Designing an antibody Fv against a bacterial ubiquitin-like protein

The surface this Fv covers on its target, a bacterial ubiquitin-like domain-containing protein, has three parts: a largely hydrophobic face of beta strands, a charged edge running into a helix, and a C-terminal tail ending in two glycines. All structures here are computed, and each outcome reflects a predicted interface score rather than a measured affinity.

Target: MAKITVRLYTTLKEKVGRGKVELEAKNVADALEELREQFGTKFTDQLYDPSGKIKNYYILLLSGHTVDKEEIKKTKVKEGDILHIFPPIAGG

Starting design: VH: EVQLVQSGAEVKKPGESLKISCKGSGYTDDVYLIGWVRQMPGKGLEWMGIIIVEISLIRYSPSFQGQVTISADKSITTAYLQWSSLKASDTAMYYCARVNLDTTSATVDLWGQGTLVTVSS VL: DIVMTQTPLSSPVTLGQPASISCRSSQSLVNSNGIIYLSWLQQRPGQPPRLLIYEASKRFSGVPDRFSGSGAGTDFTLKISRVEAEDVGVYYCMQTFQLPYTFGGGTKVEIK

Computed backbone of the complex, before any changes:
Amino acid sequence: MAKITVRLYTTLKEKVGRGKVELEAKNVADALEELREQFGTKFTDQLYDPSGKIKNYYILLLSGHTVDKEEIKKTKVKEGDILHIFPPIAGG
Amino acid sequence: EVQLVQSGAEVKKPGESLKISCKGSGYTDDVYLIGWVRQMPGKGLEWMGIIIVEISLIRYSPSFQGQVTISADKSITTAYLQWSSLKASDTAMYYCARVNLDTTSATVDLWGQGTLVTVSS
Amino acid sequence: DIVMTQTPLSSPVTLGQPASISCRSSQSLVNSNGIIYLSWLQQRPGQPPRLLIYEASKRFSGVPDRFSGSGAGTDFTLKISRVEAEDVGVYYCMQTFQLPYTFGGGTKVEIK
């Protein structure tokens, strides 16, 4: 388990109510599960499509590297990592 | 304090290449979104395109697609605007600007000082 | 592209009197959560633009309270309650609802 920061932006930040969430996780999938447990549908309705997959236009960045959405369980996190859940560039 | 500092004014001839820069300072652990804006002499503002510096993801305005190249060097938090062959009609002031995603709407909240580009024979 | 239409093109104002600038977008700038993607910029002579108002009505840090914004949907207004000499310049509305971002044509405020 490592202490990491998750950064949320625009609509996701607004729905969750904050732009930074500190949590402990072992990998990216674990971090997303912690967010789901803490924020519920406010988080999941924005990030996931109806099939339960991360919406195609979100980008996950872990300390400067793009995270493959199919590899989130295998993508380990380190102490002090920052996970960005990055929205589309356009706001609307 | 966050600042955007642009490279100095340029005087060029038609057909020459040019690369101008926009360096961010005061950013730590955040993703940079930098847009480029043209202002032709005596005219209004035109959005040229935007880059996510961290991953070099670029979105051009349609009228500028293929006319300029936007790029970045994330190691020095710098965005670039580049022409392979300048035209006299490229004479303008060019601004870089930050798109801030920490607001509830995407907000352009910080502007560079501008780079005047003059292209004349 | 979203077309942003500003009126008037020029607004000469007696010092100390109010000014009002209108901006209309070709489509709604409001998302499903009620967030308004409309900003107002000021460009003083010889200077870069600076942000005055975001989300239609929120003053940016350091902006005097004589500047106020209002509106929703497609019709927006910037008001200066008492114009000062330092308010001379060109004012632009700007939308960030969709790419490409677009600006109004500008309104020149000057002292008459």
């Amino acid at each position: 388990m490592a202490k990491i920061t998750v950064r949320l932006y625009t609509t996701l930040k607004e729905k969750v109510g904050r732009g930074k969430v500190e949590l402990e996780a072992k990998n990216v999938a674990d971090a997303l599960e912690e967010l789901r447990e803490q924020f519920g549908t406010k988080f999941t309705d924005q990030l996931y499509d109806p099939s339960g997959k991360i919406k195609n236009y979100y980008i996950l960045l872990l300390s400067g590297h793009t995270v493959d959405k199919e590899e989130i369980k295998k993508t380990k996190v380190k102490e002090g990592d920052i996970l960005h859940i990055f929205p589309p560039i356009a706001g609307g | 304090e966050v600042q955007l500092v642009q490279s100095g004014a340029e005087v060029k001839k038609p057909g020459e290449s040019l690369k101008i820069s926009c360096k961010g300072s005061g950013y730590t652990d955040d993703v940079y979104l930098i847009g480029w804006v043209r202002q032709m002499p005596g005219k209004g503002l035109e959005w040229m395109g935007i880059i996510i510096v961290e991953i070099s993801l670029i979105r051009y305005s349609p009228s500028f697609q293929g006319q300029v190249t936007i790029s970045a060097d994330k190691s020095i938090t710098t965005a670039y605007l580049q022409w392979s062959s300048l035209k006299a009609s490229d004479t303008a002031m060019y601004y870089c600007a930050r798109v801030n995603l920490d607001t509830t709407s995407a907000t352009v909240d910080l502007w560079g000082q501008g780079t005047l580009v003059t292209v004349s024979s | 592209d979203i077309v942003m239409t500003q009126t008037p093109l020029s607004s000469p104002v007696t010092l100390g009197q109010p000014a009002s600038i209108s901006c209309r977008s070709s489509q709604s700038l409001v998302n499903s959560n009620g967030i308004i993607y409309l900003s107002w910029l000021q460009q003083r002579p010889g200077q870069p633009p600076r942000l005055l108002i975001y989300e239609a009505s929120k003053r940016f840090s350091g902006v005097p309270d004589r500047f106020s914004g209002s509106g929703a949907g497609t019709d927006f207004t910037l008001k200066i309650s008492r114009v000062e000499a330092e308010d001379v310049g060109v004012y632009y509305c700007m939308q960030t609802f969709q790419l490409p971002y677009t600006f109004g044509g500008g309104t020149k405020v000057e002292i008459k």

Numbering is sequential along each chain. Binder residues carry VH or VL, and bare numbers belong to the target.

At the start, VH V31 and VH I55 cover the strand face at H84, F86 and L61. VH L101 rests against Y9, T10 and F86, while VH D30 and VH D102 form salt bridges with R7. Both chains surround I89 in the tail, and VL hydrogen-bonds to the tail's backbone.

Round 1 makes VH T104N in CDR-H3 and VL Q98L in CDR-L3, and predicted binding is about unchanged. The asparagine gives up threonine's packing against E14, and leucine, like glutamine, only grazes A90. Neither position looks decisive, and the start remains the running best.

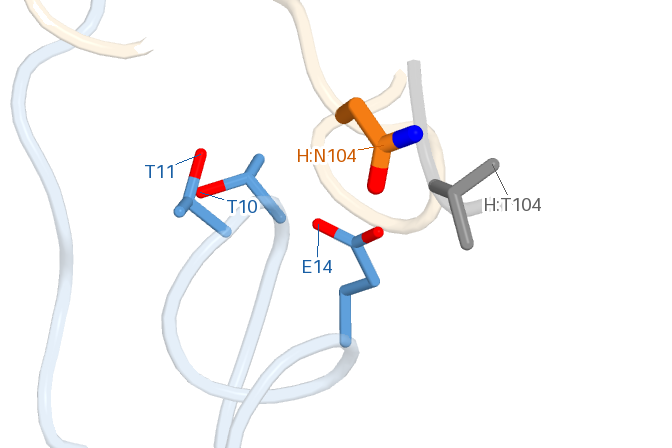
VH T104N beside target T10, T11 and E14, with the old side chain gray, the new one orange and target residues blue. Each close-up shows one of several predicted models, with close polar atoms joined by dashes; the text counts only contacts that most of the models share.

Round 2 combines VH L33D with VL N33T, T96L and F97W. The design is predicted to bind far worse and cannot be placed reliably. Originally, VH L33 in CDR-H1 lies near F86 and I89, VL N33 in CDR-L1 hydrogen-bonds to E14 and K15, and the CDR-L3 pair borders the terminal glycines. A charge beside hydrophobic residues may be costly, but no edit is isolated.

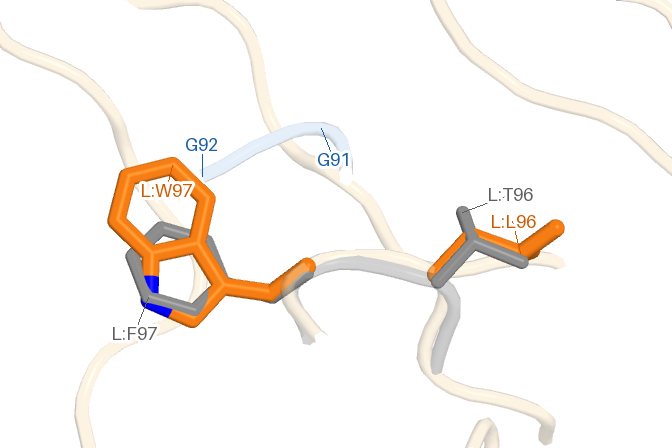
VL F97W and T96L, laid onto the earlier pose, with target G91 and G92.

Round 3 tries VH L33I and L101I with VL Y37H and Y101V, and comes out about level by the score. VH I101 keeps Y9 and the backbone bond to T10 but loses F86. Replacing the VL tyrosines removes their hydrogen bonds to G91 and I89. The contacts do not explain why these losses cost so little.

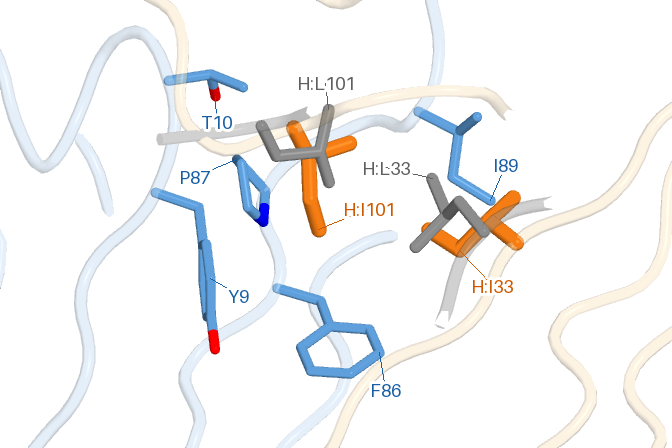
VH L101I and L33I with target Y9, T10, F86 and I89.

Round 4 brings VH D30Q, R59Y and D102E with VL I35N. The predicted effect is neutral. VH E102 forms salt bridges with both R7 and K13, VH Y59 meets I89, and VL N35 hydrogen-bonds to T11, while VH Q30 trades its R7 bridge for packing against Y9. Gains and losses may cancel.

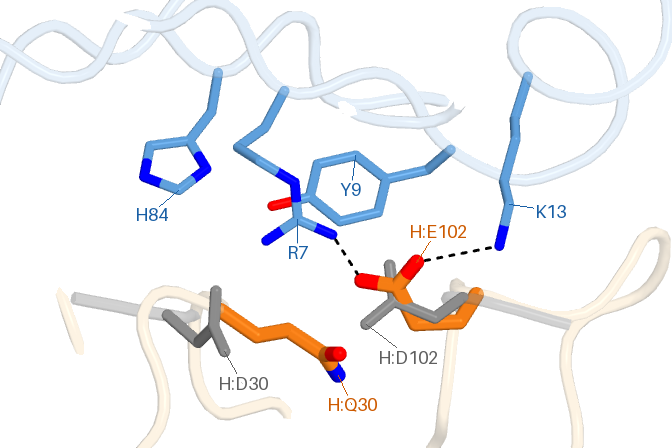
VH D102E and D30Q with target R7, Y9, K13 and H84.

Round 5 makes VH V31L in CDR-H1 and VH I50L in CDR-H2, leaving predicted binding essentially unchanged. VH L31 adds L61 to its contacts with H84 and F86, and VH L50 stays on I89. Both sites seem to accept another aliphatic side chain.

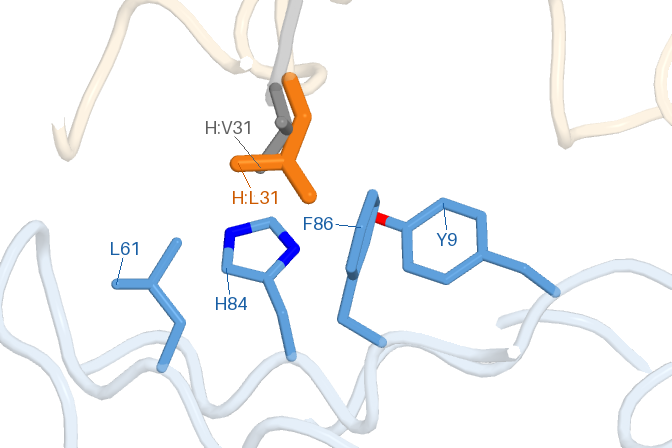
VH V31L with target Y9, L61, H84 and F86.

Round 6 pairs VH L33V with VH I52G, and the model finds this design less likely to bind. It has no dependable placement. VH I52 in CDR-H2 had pressed against I89, with VH L33 nearby. Trimming both probably strips cover from this hydrophobic spot, and glycine may also loosen the loop.

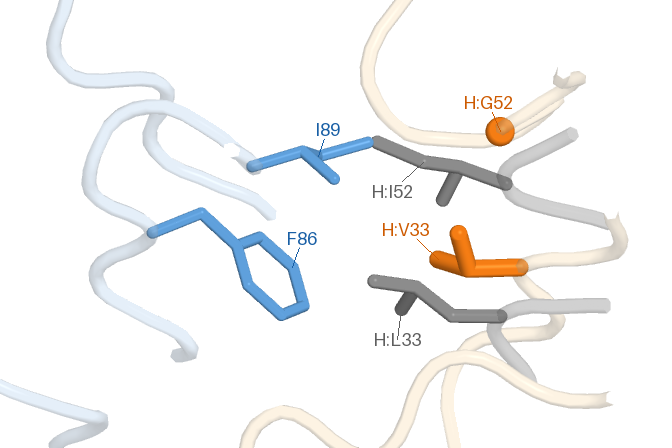
VH L33V and I52G with target F86 and I89.

Round 7 makes VH D102E and A106P, both in CDR-H3. Predicted binding is improved, and this becomes the running best. The longer glutamate keeps the R7 bridge and adds one to K13. Proline brushes I89 and A90, where alanine had no lasting contact, and may stiffen the loop. Since the same glutamate brought no net gain in round 4, the proline or the pairing may matter.

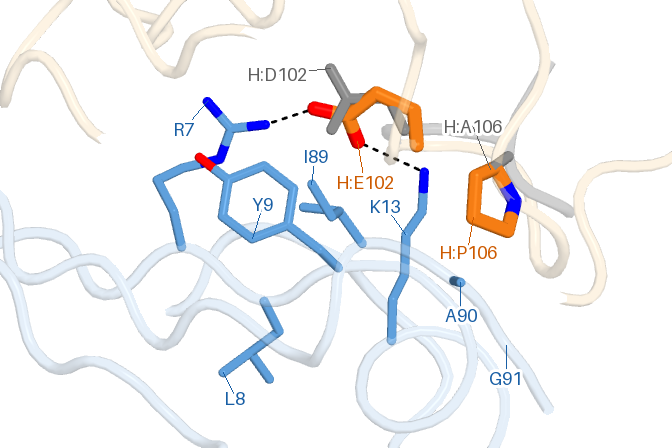
VH D102E and A106P with target R7, K13, I89 and A90.

Round 8 adds VH L57Y and T103F to that design, with no clear change by the score. The tyrosine in CDR-H2 turns a glancing contact with I59 into packing, while phenylalanine, like threonine, only skims T10. Extra aromatic bulk at these margins appears to offer little.

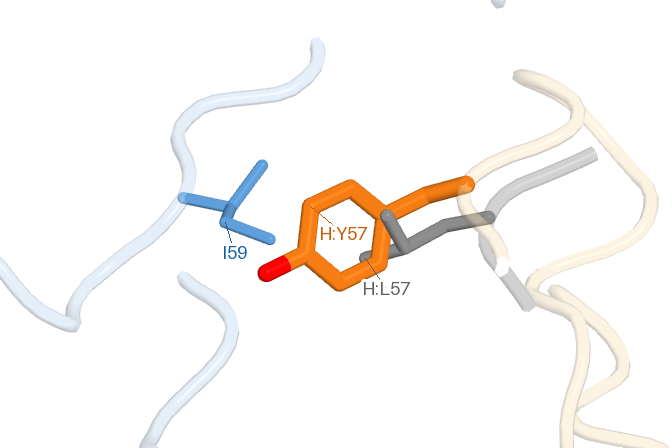
VH L57Y with target I59.

Round 9 introduces VH V31E with VL N33E, Y37M and Y101D. Predicted binding is greatly reduced, and no trustworthy complex emerges. One new carboxylate replaces the valine against H84 and F86, and another replaces the tyrosine bonded to the I89 backbone. Burying charge there is plausibly expensive, though the edits cannot be separated.

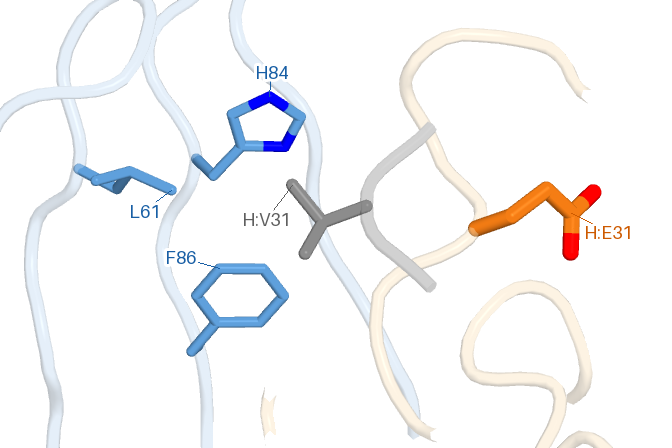
VH V31E, laid onto the earlier pose, with target L61, H84 and F86.

Round 10 tests VH D30Y and VL Y37W, and the design is about as likely to bind, by the model. The tyrosine loses aspartate's salt bridge to R7, and the CDR-L1 ring shifts from G91 to G92. That bridge looks dispensable, perhaps because VH E102 also pairs with R7.

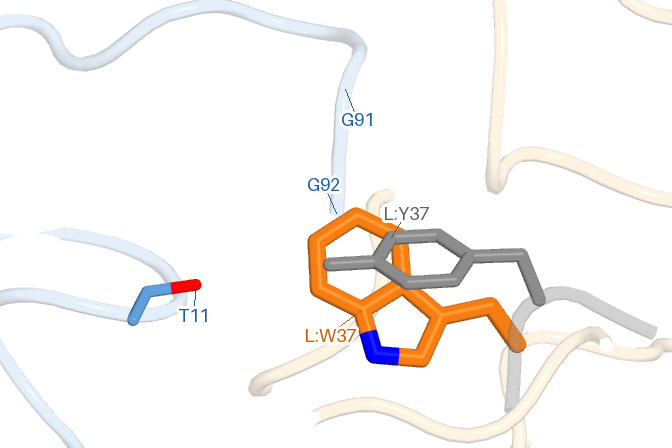
VL Y37W with target T11, G91 and G92.

Round 11 makes VH L101E with VL Y37L, Q98L and Y101T. The predicted effect is negative. VH E101 holds T10 but loses Y9 and F86, and VL T101 drops the bond to I89, while the new VL leucines keep their predecessors' contacts. Round 3 tolerated losing both VL tyrosines, so I suspect the charge placed between the target's aromatic rings.

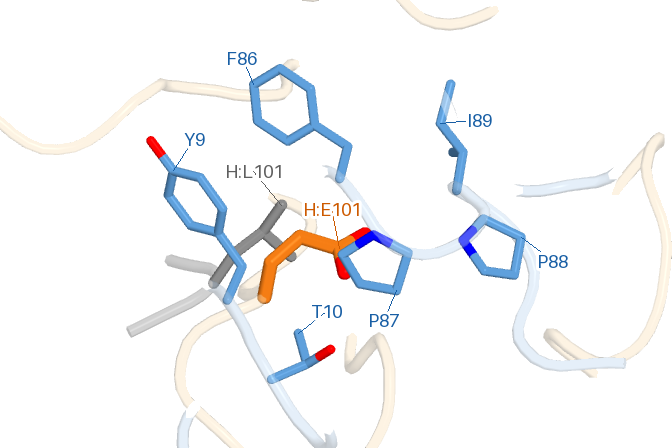
VH L101E with target Y9, T10, F86 and P87.

Round 12 combines VH D30E, Y32Q and E102D with VL I35V, and predicted binding stays about the same. VH E30 retains R7, VH Q32 remains away from the target, and VL V35 just reaches T11. VH D102 now bridges both R7 and K13, suggesting that charge matters more than length there.

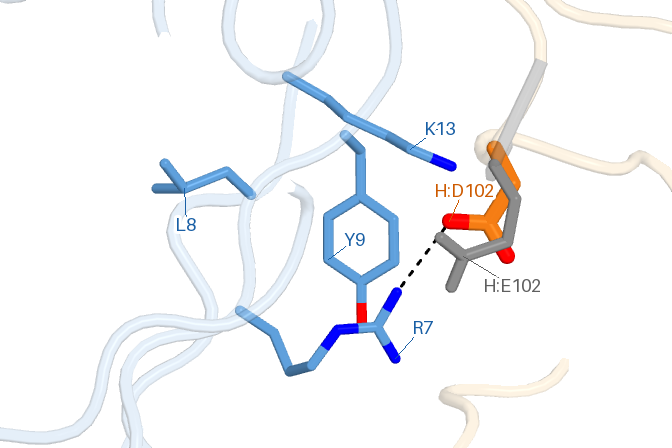
VH E102D with target R7, L8, Y9 and K13.

Round 13 tries VH D30G and L101E with VL N31P and F97Y. The result is far inferior by the score, and its binding geometry is unresolved. Glutamate again replaces the leucine against Y9 and F86. The other edits alter residues that met R7, T11 and the terminal glycines, and the new glycine and proline may deepen the loss by disturbing their loops.

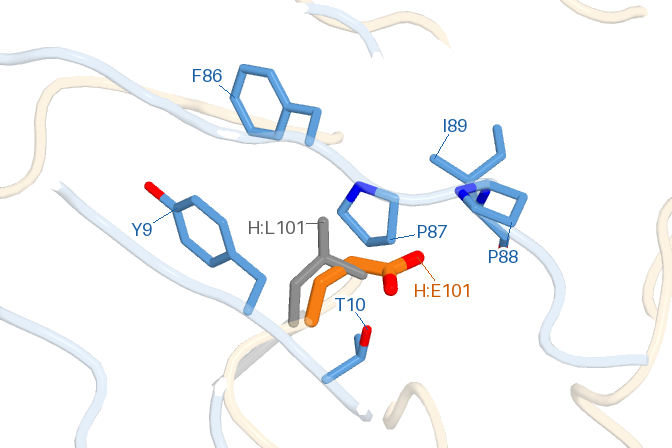
VH L101E, laid onto the earlier pose, with target Y9, T10 and F86.

Round 14 makes VH V31M and E102W, and the design is predicted to bind worse. Methionine adds L61, just as the tolerated leucine did in round 5. Tryptophan spreads across R7, Y9, K13, G19 and K20 but forfeits the salt bridges. The likeliest reading is that broad packing cannot replace an acid at this basic patch.

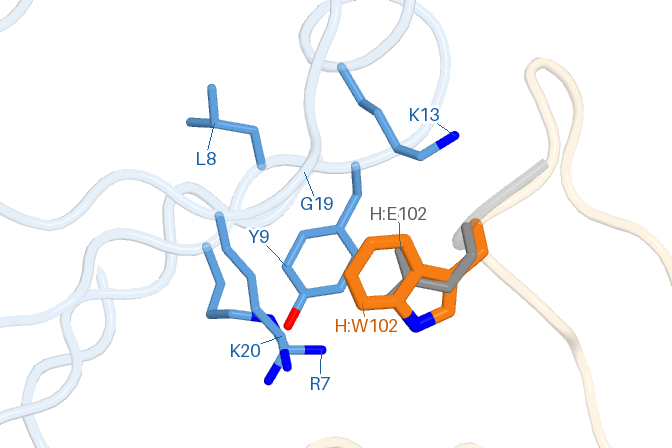
VH E102W with target R7, Y9, K13, G19 and K20.

Round 15 brings VH V31I and E54V with VL N31D and I35V. It is superior by the score and becomes the running best. VH I31 keeps H84 and F86, VH V54 in CDR-H2 eases away from L61 and G64, and both CDR-L1 residues lightly touch T11. Elsewhere, VH L33 and VH I52 close onto F86, VH T104 meets T11, and VH D30 releases R7. Better seating may contribute, but round 12 gained the same F86 contacts without benefit, so the explanation is incomplete.

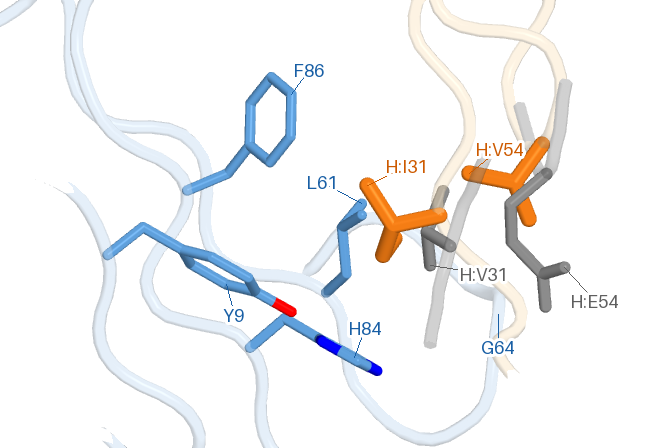
VH V31I and E54V with target L61, G64, H84 and F86.

Round 16 applies VH L57K, E102D and P106Y with VL N33D to that design, and predicted binding is reduced. VH K57 stays marginal, VH D102 keeps its bridges, and VL D33 gains one with K15. Where proline met I89, tyrosine contacts T10 and the stretch from P87 to G91. Meanwhile VH I31 loses H84, and VH L33 and VH I52 lose F86, so the large ring may lever VH off the strand face.

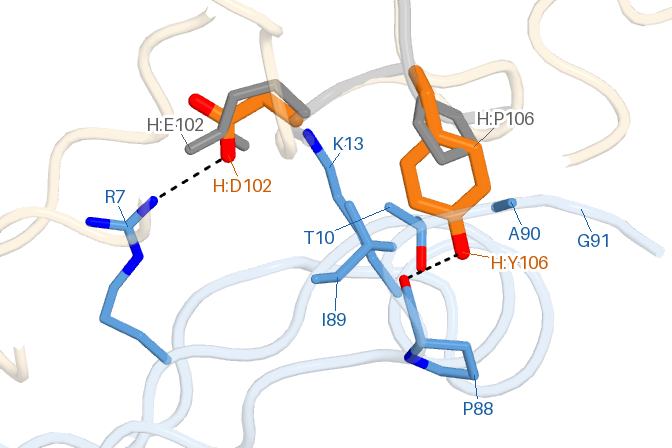
VH P106Y and E102D with target R7, T10, K13 and P88 through G91.

Round 17 makes VH D30G, I50L, L101F and P106V. By the model, the design is much less likely to bind. VH G30 makes no lasting contact, nor did the aspartate, and VH L50 keeps I89. Phenylalanine retains leucine's contacts and adds I89, which valine holds more loosely than proline did. These contacts do not explain so large a drop, though crowding or a more flexible CDR-H3 could contribute.

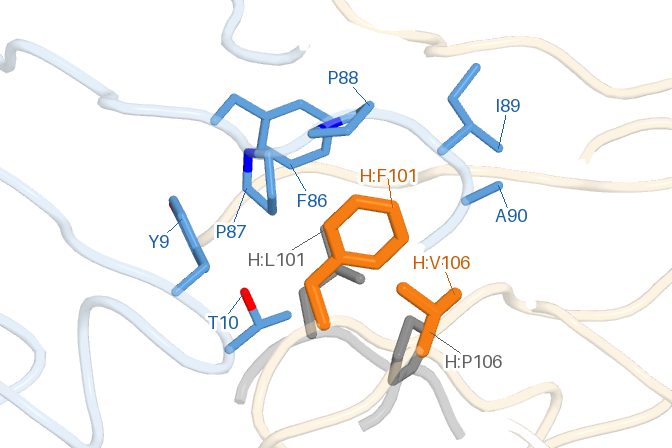
VH L101F and P106V with target Y9, T10, F86 and I89.

The best design overall comes from round 15 and carries VH V31I, E54V, D102E and A106P with VL N31D and I35V. It is predicted to bind far better than the start, with moderate confidence in the modelled interface.

Final design: VH: EVQLVQSGAEVKKPGESLKISCKGSGYTDDIYLIGWVRQMPGKGLEWMGIIIVVISLIRYSPSFQGQVTISADKSITTAYLQWSSLKASDTAMYYCARVNLETTSPTVDLWGQGTLVTVSS VL: DIVMTQTPLSSPVTLGQPASISCRSSQSLVDSNGVIYLSWLQQRPGQPPRLLIYEASKRFSGVPDRFSGSGAGTDFTLKISRVEAEDVGVYYCMQTFQLPYTFGGGTKVEIK

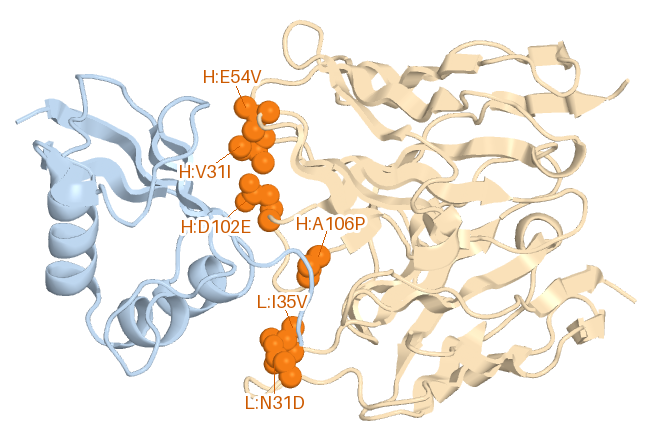
The final complex, with the target pale blue, the binder pale orange and side chains that differ from the start as orange spheres.

For this target, the predictions favor aliphatic cover over the strand face and the base of the tail: VH I31, L33, I50, I52 and I55 and VL L99 around L61, H84, F86 and I89. In CDR-H3 they favor leucine or isoleucine at VH 101 against Y9, with its backbone bonded to T10, followed by an acid of either length at VH 102 for R7 and K13. VH D29 also pairs with R7 in the best design, and a compact proline at VH 106 sits against I89. VL Y37, F97 and Y101 line the tail, although the tyrosines can be replaced in some combinations.

The predictions argue against acids at VH 31, 33 or 101, glycine at VH 52, and large aromatics at VH 101, 102 or 106. Each warning is inferred from edits made together. Across the run, extra contacts alone do not reliably improve predicted binding, which seems to depend on modestly sized hydrophobic side chains around F86 and I89 and a negative charge facing R7 and K13.